Mutations in a minibinder against a Chitinophagaceae sigma factor sensor

The binder covered a helical surface where arginines lay among leucines and isoleucines. The target was a Chitinophagaceae sensor of an ECF-type sigma factor, possibly just one domain of it. All structures and binding outcomes here came from computation, not from experiment.

Target sequence: MKRILPFVILFTLSFAYSTQAQRSQSEKIEALKIAFLTERLQLTSSEAQQFWPVYQSYQNEVKGLRVDRKDGDILENEEKLLAIKKKYRPSFEKVIGADKTSRLYQAEKDFRTVLIKRLRNQRKN

Starting binder sequence: SLSAIIYELEDMIDDAIEELFEIMQKMENNDDDDEEKKKEVNFLFDYLDRLEKKLKIVEEEAQ

Predicted starting complex, target first:
Amino acid sequence: MKRILPFVILFTLSFAYSTQAQRSQSEKIEALKIAFLTERLQLTSSEAQQFWPVYQSYQNEVKGLRVDRKDGDILENEEKLLAIKKKYRPSFEKVIGADKTSRLYQAEKDFRTVLIKRLRNQRKN
Amino acid sequence: SLSAIIYELEDMIDDAIEELFEIMQKMENNDDDDEEKKKEVNFLFDYLDRLEKKLKIVEEEAQ
Repeated sequence: MKRILPFVILFTLSFAYSTQAQRSQSEKIEALKIAFLTERLQLTSSEAQQFWPVYQSYQNEVKGLRVDRKDGDILENEEKLLAIKKKYRPSFEKVIGADKTSRLYQAEKDFRTVLIKRLRNQRKN
Repeated sequence: SLSAIIYELEDMIDDAIEELFEIMQKMENNDDDDEEKKKEVNFLFDYLDRLEKKLKIVEEEAQ
């Protein structure tokens, strides 16, 4: 028991290092999205500072919906997604305005297209 | 409904993108088993192409 403690500490540190490396890849995509949406929506520094916490909360709820729907209950999932979007629309409008909020969902689709094109270009090289 | 299908397709596309990012970075940093990783990358790009085509069709029907 007493001599196992150093190995547990080393194993725990090794696991944390692996987790951080995987998180670094996810953070790289998130950093690209932050830069892209900030530019595409023409957010000021003040708008970006207020927008990103709200956007992250919105994204967490959308991801939570994906985890909870397992059975392909298509109509219920559509209703829940619409409810989340309606819930967050006033919060987005308060921080970035109605015009930029109306362009948010297309900007998300544009980011995906750009990211896919970047990956395809890397494949050819 | 069509919106739910669009949502599912977009989620599947996002998952494929994340997997491609991971594999392609491993190929740049480590050359072992390159041929197997190349096959997996090709499969994922073909899969991604099919998902994008389906998404386009469903989005056009939703208009």

The 63-residue binder, the first parent sequence, met the target with two helices. Helix 1 ran from the target's Ile74 and Glu78, past Arg66 and Arg112, to Leu115 and Leu119. Helix 2 lay against the target's Ile116, Arg120 and Arg123. Each design was compared with the parent sequence, the best one up to that point. Mutated positions always belong to the binder.

The first design had glutamine in place of Glu10 and tyrosine in place of Leu20. Predicted affinity decreased sharply, and no reliable binding arrangement emerged. Glu10 had formed a salt bridge with the target's Arg112, which neutral glutamine cannot do, while Leu20 had only grazed its Leu119. Lost charge or added bulk could have been responsible.

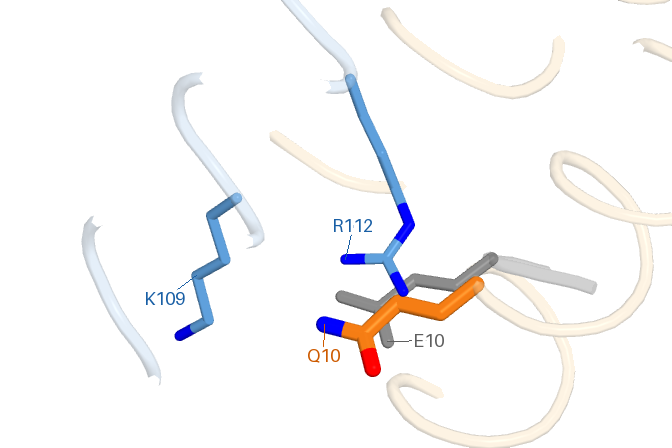
Glutamine in place of Glu10 near the target's Lys109 and Arg112, with the old side chain gray, the new one orange and target residues blue. These views use one predicted model apiece and draw its polar contacts as dashes; only those that persist from model to model count as bonds in the text.

Threonine in place of Asp14, with proline in place of Met24, gave a large predicted loss and an uncertain complex. Asp14 had paired with the target's Arg112, and Met24 had rested on its Gln122 and Arg123. Proline lacks a backbone amide hydrogen and may also have disrupted helix 1.

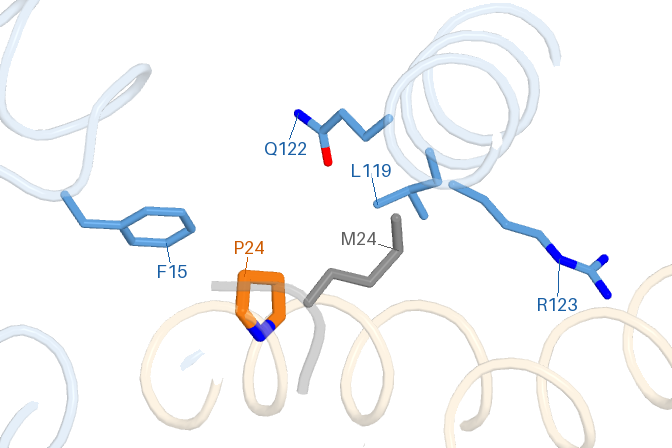
Proline in place of Met24, with the target's Leu119, Gln122 and Arg123.

Next came arginine in place of Glu18, glutamate in place of Leu20 and alanine in place of Asp49. The set was predicted to be very damaging, and the binder could not be placed reliably. Glu18 and Leu20 had made only glancing contacts, but Asp49 had formed a salt bridge with the target's Arg120, which alanine could not preserve.

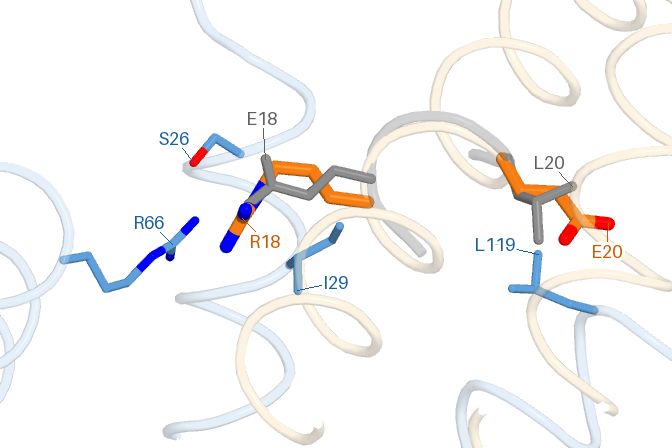
Arginine in place of Glu18 and glutamate in place of Leu20, with the target's Ser26, Ile29 and Leu119.

With glutamate in place of Ile13 and histidine in place of Glu59, predicted affinity fell steeply, leaving the binding mode unresolved. Ile13 had lain against the target's Arg112, whereas Glu59 had no lasting partner. Arginine has a hydrocarbon stem as well as a charged tip, so a nonpolar neighbour may have suited this spot better than an acid.

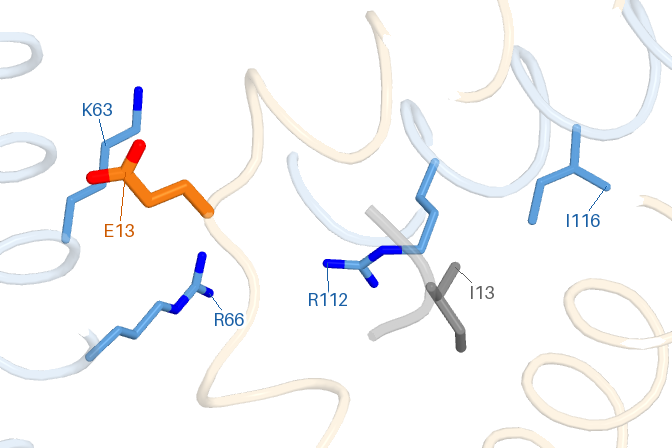
Glutamate in place of Ile13, overlaid on the parent's pose near the target's Arg112 and Ile116.

Leucine in place of Phe45 and phenylalanine in place of Asp49 brought a large predicted loss, with no dependable model of the complex. The Phe45 ring had spanned the target's Leu119, Arg120 and Arg123. Shrinking it while removing the neighbouring acid plausibly loosened helix 2.

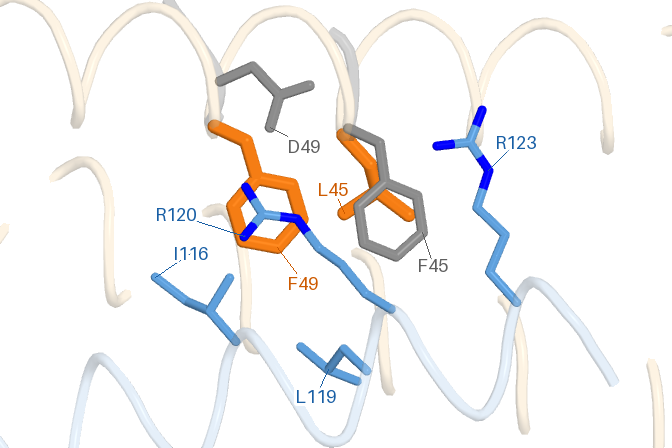
Leucine in place of Phe45 and phenylalanine in place of Asp49, overlaid on the parent's pose near the target's Leu119, Arg120 and Arg123.

A design with leucine in place of Tyr7 and alanine in place of Glu10 decreased predicted affinity. Leucine still met the target's Leu81, as tyrosine had, but alanine hardly reached its Arg112. The missing salt bridge seemed the likelier cause, although neither mutation was tested alone.

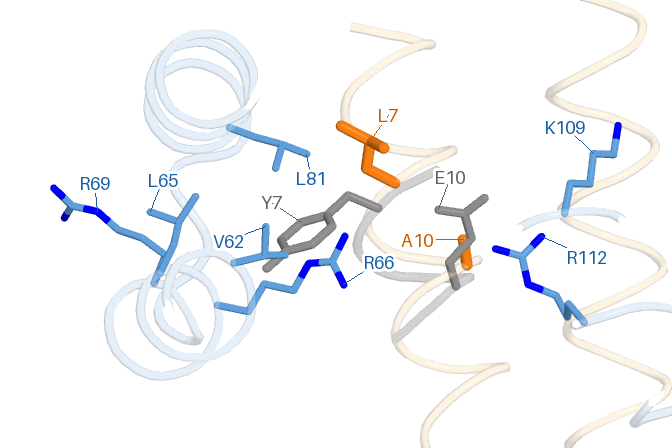
Leucine in place of Tyr7 and alanine in place of Glu10, with the target's Leu81, Lys109 and Arg112.

Isoleucine in place of Ser1, glutamate in place of Tyr7 and aspartate in place of Glu52 were predicted to be severely damaging, and the binder's position became uncertain. Ser1 had hydrogen-bonded to the target's Glu78, Tyr7 had covered its Leu81, and Glu52 had reached its Ile116 and Arg120. A charge beside leucine, or an acid too short for its partner, may have been costly.

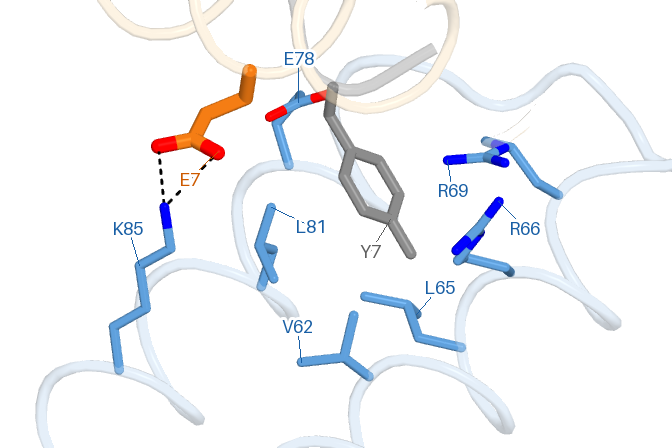
Glutamate in place of Tyr7, with the target's Glu78, Leu81 and Lys85.

Leucine in place of Glu18 and histidine in place of Gln25 produced a large predicted gain. Where Glu18 had only brushed the target's Ile29, leucine settled against its Gln25 and Ser26. The binder's His25 kept the earlier contact with the target's Gln25. New packing by leucine was a plausible explanation, though histidine may have contributed. Both mutations entered the parent sequence.

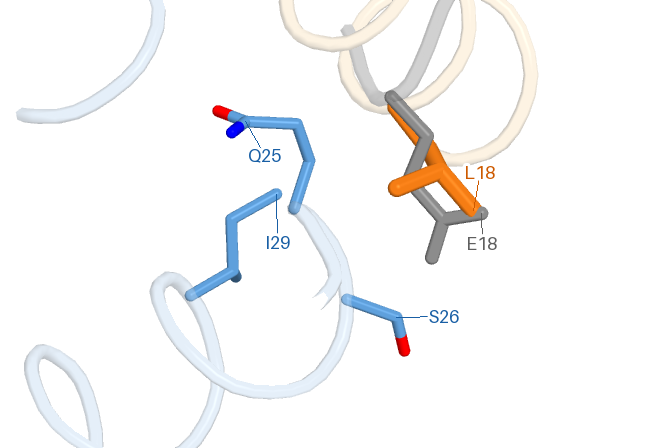
Leucine in place of Glu18, with the target's Gln25, Ser26 and Ile29.

The next design carried tyrosine in place of Glu10, tyrosine in place of Phe21 and tryptophan in place of Leu48. Predicted affinity dropped greatly, and no trustworthy arrangement was found. Phe21 had sat among the target's Ile29, Leu115 and Leu119, a greasy setting for a hydroxyl. Tryptophan may have crowded the target's Ile116, where Leu48 had rested, and the acid facing its Arg112 from position 10 was gone.

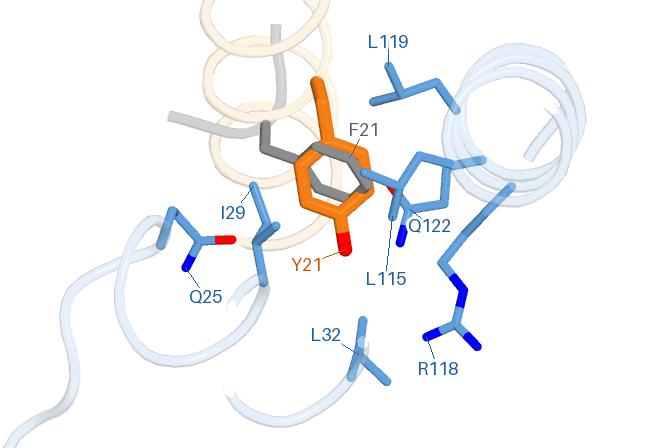
Tyrosine in place of Phe21, overlaid on the parent's pose near the target's Ile29, Leu115 and Leu119.

Aspartate in place of Ala4, phenylalanine in place of Ile17 and methionine in place of Phe21 led to a heavy predicted loss and no settled pose. Ala4 had touched the target's Ile74 and Glu78, and the latter could repel aspartate. Ile17 and Phe21 had shared the target's Leu115 and Leu119. Their replacements were still nonpolar, so shape may have mattered there.

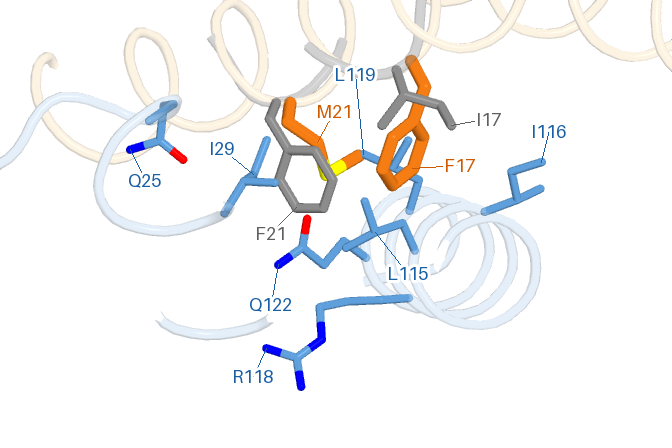
Phenylalanine in place of Ile17 and methionine in place of Phe21, overlaid on the parent's pose near the target's Leu115, Ile116 and Leu119.

Glycine in place of Ala4 and arginine in place of Asp15 were predicted to be tolerated, with little change. Glycine retained only faint contact with the target's Ile74 and Glu78, and arginine found no regular partner where Asp15 had paired with its Arg66. Those contacts appeared dispensable. Neither mutation was carried forward from this design.

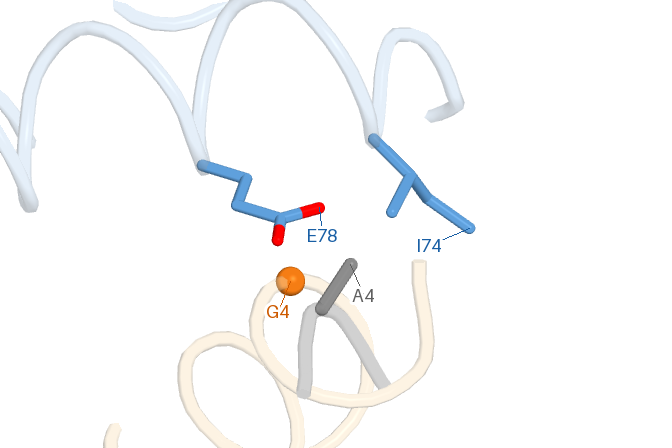
Glycine in place of Ala4, with the target's Ile74 and Glu78.

Combining leucine in place of Ser1, aspartate in place of Glu10 and phenylalanine in place of Glu52 lowered predicted affinity drastically and left the complex poorly defined. The original residues had bonded to the target's Glu78, Arg112 and Arg120, respectively. Aspartate kept the charge but had less reach, while the other replacements offered no polar group.

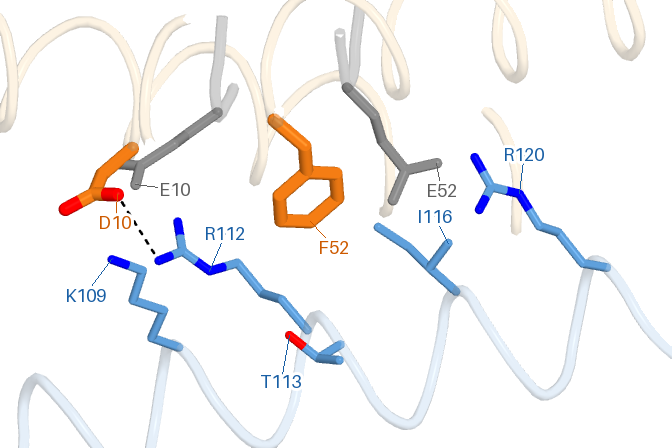
Aspartate in place of Glu10 and phenylalanine in place of Glu52, with the target's Arg112, Ile116 and Arg120.

Asparagine in place of Ser1, tryptophan in place of Phe45 and glutamine in place of Asp49 gave a predicted loss. Asparagine lost the hydrogen bond to the target's Glu78. Tryptophan added the target's Ile116 to the old ring's contacts, but the binder's Leu48 left that residue. Neither Gln49 nor Glu52 now formed a salt bridge with the target's Arg120, which probably outweighed the broader ring.

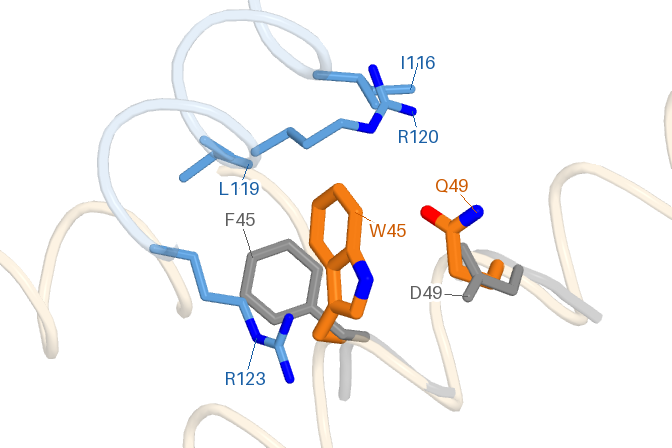
Tryptophan in place of Phe45 and glutamine in place of Asp49, with the target's Ile116, Leu119, Arg120 and Arg123.

Glycine in place of Ala4, arginine in place of Ile5 and tyrosine in place of Glu8 increased predicted affinity. Glu8 had skimmed the target's Arg69 and Ile74, whereas tyrosine lay against both, plus Asn77 and Glu78. Arg5 leaned on the target's Glu78, where isoleucine had had no stable contact, and Ser1 lost its hydrogen bond. The binder's Tyr7 gained the target's Leu82 and Lys85, and its Ile17 gained Arg112. Glycine made little contact and had been part of a neutral design, so the larger side chains seemed likelier contributors. All three joined the parent sequence.

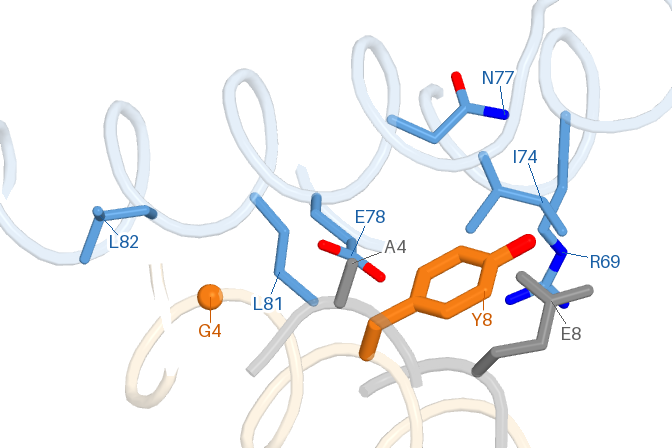
Tyrosine in place of Glu8 and glycine in place of Ala4, with the target's Arg69, Ile74, Asn77 and Glu78.

Phenylalanine in place of Asp11 and leucine in place of Glu52 left predicted affinity essentially unchanged. Phenylalanine traded salt bridges with the target's Arg66 and Arg69 for packing against its Val62, Arg66 and Leu81. Leucine stayed on the target's Ile116 without the bridge to Arg120. Nonpolar contact may have offset the lost charge pairs. The parent sequence was retained.

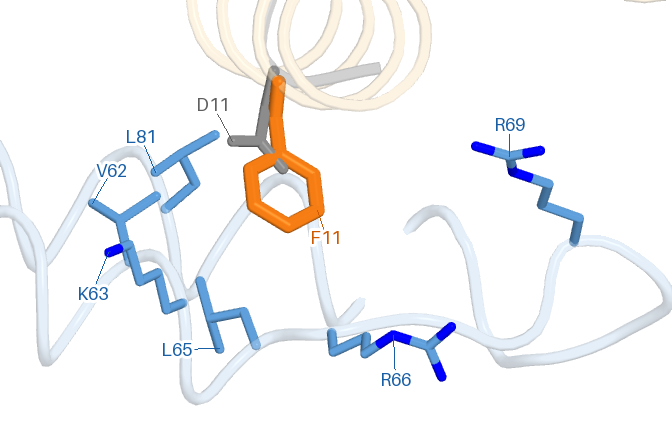
Phenylalanine in place of Asp11, with the target's Val62, Arg66, Arg69 and Leu81.

Glutamate in place of Ile17, with lysine in place of Phe45, was predicted to be highly damaging, and no credible complex formed. Ile17 had nestled among the target's Arg112, Leu115, Ile116 and Leu119, where burying an acid would be expensive. Lysine put a positive charge where the ring had met the target's Arg120 and Arg123.

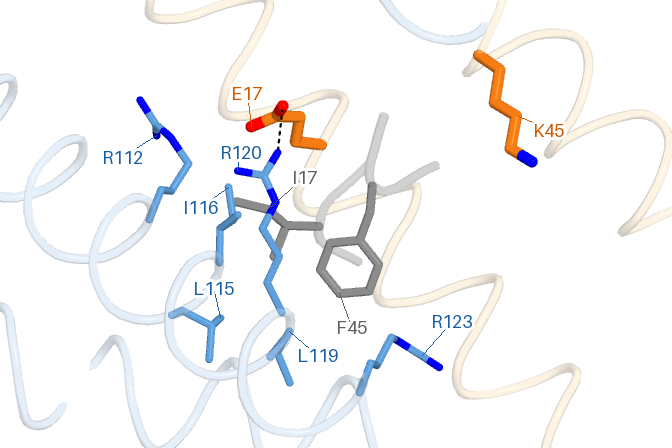
Glutamate in place of Ile17 and lysine in place of Phe45, with the target's Leu115, Ile116, Leu119, Arg120 and Arg123.

For tyrosine in place of Glu22 and tyrosine in place of Phe45, the predicted loss was large. Tyr22 kept contact with the target's Gln25 and added its Ala21. Tyr45 hydrogen-bonded to the backbone of the target's Leu119 but no longer lay against Arg120. Far away, the binder's Ser1 and Gly4 bonded to the target's Glu78, while its Arg5 and Tyr7 lost packing. The binder seemed to have shifted, though the contacts did not readily explain so great a loss.

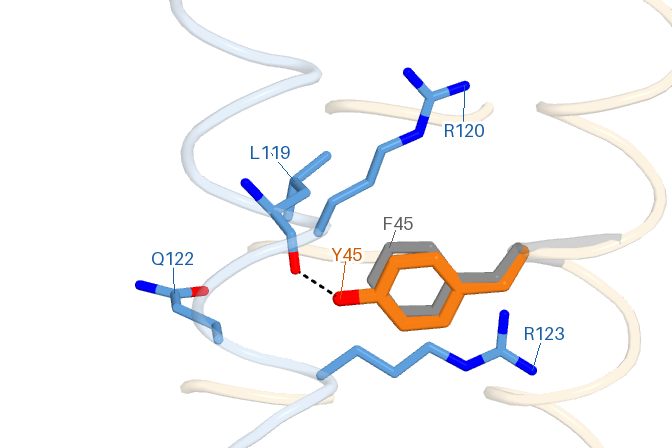
Tyrosine in place of Phe45, with the parent overlaid on the new pose near the target's Leu119, Arg120 and Arg123.

Leucine in place of Phe45, glutamate in place of Asp49 and leucine in place of Glu52 decreased predicted affinity steeply. Glu49 kept the salt bridge to the target's Arg120, and the binder's Asp46 joined it, but neither leucine held a lasting contact. The binder's Ile13 and Ile17 also lost packing. Since Leu52 had been tolerated in another pairing, suspicion fell mainly on the missing ring.

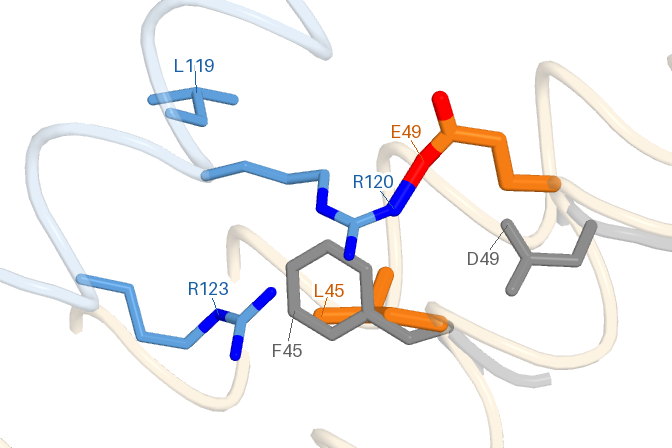
Leucine in place of Phe45 and glutamate in place of Asp49, with the target's Leu119, Arg120 and Arg123.

The best design overall carried Gly4, Arg5, Tyr8, Leu18 and His25. It had a confidently modelled interface and a large predicted gain over the start.

Final binder sequence: SLSGRIYYLEDMIDDAILELFEIMHKMENNDDDDEEKKKEVNFLFDYLDRLEKKLKIVEEEAQ

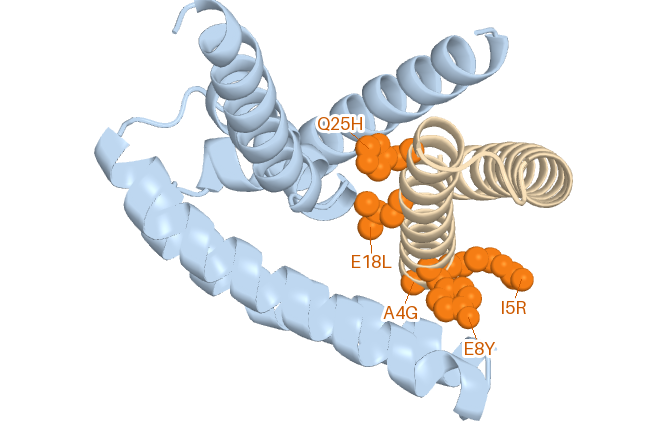
The final complex, with the target pale blue, the binder pale orange and the mutated side chains as orange spheres.

The predictions favored a nonpolar centre, with the binder's Ile17 and Phe21 on the target's Leu115 and Leu119, Ile13 against its Arg112, and Phe45 across its Leu119, Arg120 and Arg123. Around these, they favored acids at binder positions 10 and 14 facing the target's Arg112, and at 49 facing its Arg120. Gains came with added packing at the margins, including Leu18 by the target's Ser26 and Tyr8 by its Ile74. The acids at binder positions 11, 15 and 52 appeared more negotiable.

The predictions disfavored charges at binder positions 13, 17 and 45, proline within helix 1, and every tested replacement of Glu10, Phe21, Phe45 or Asp49. Because mutations always came in groups, these preferences remained inferences about individual positions.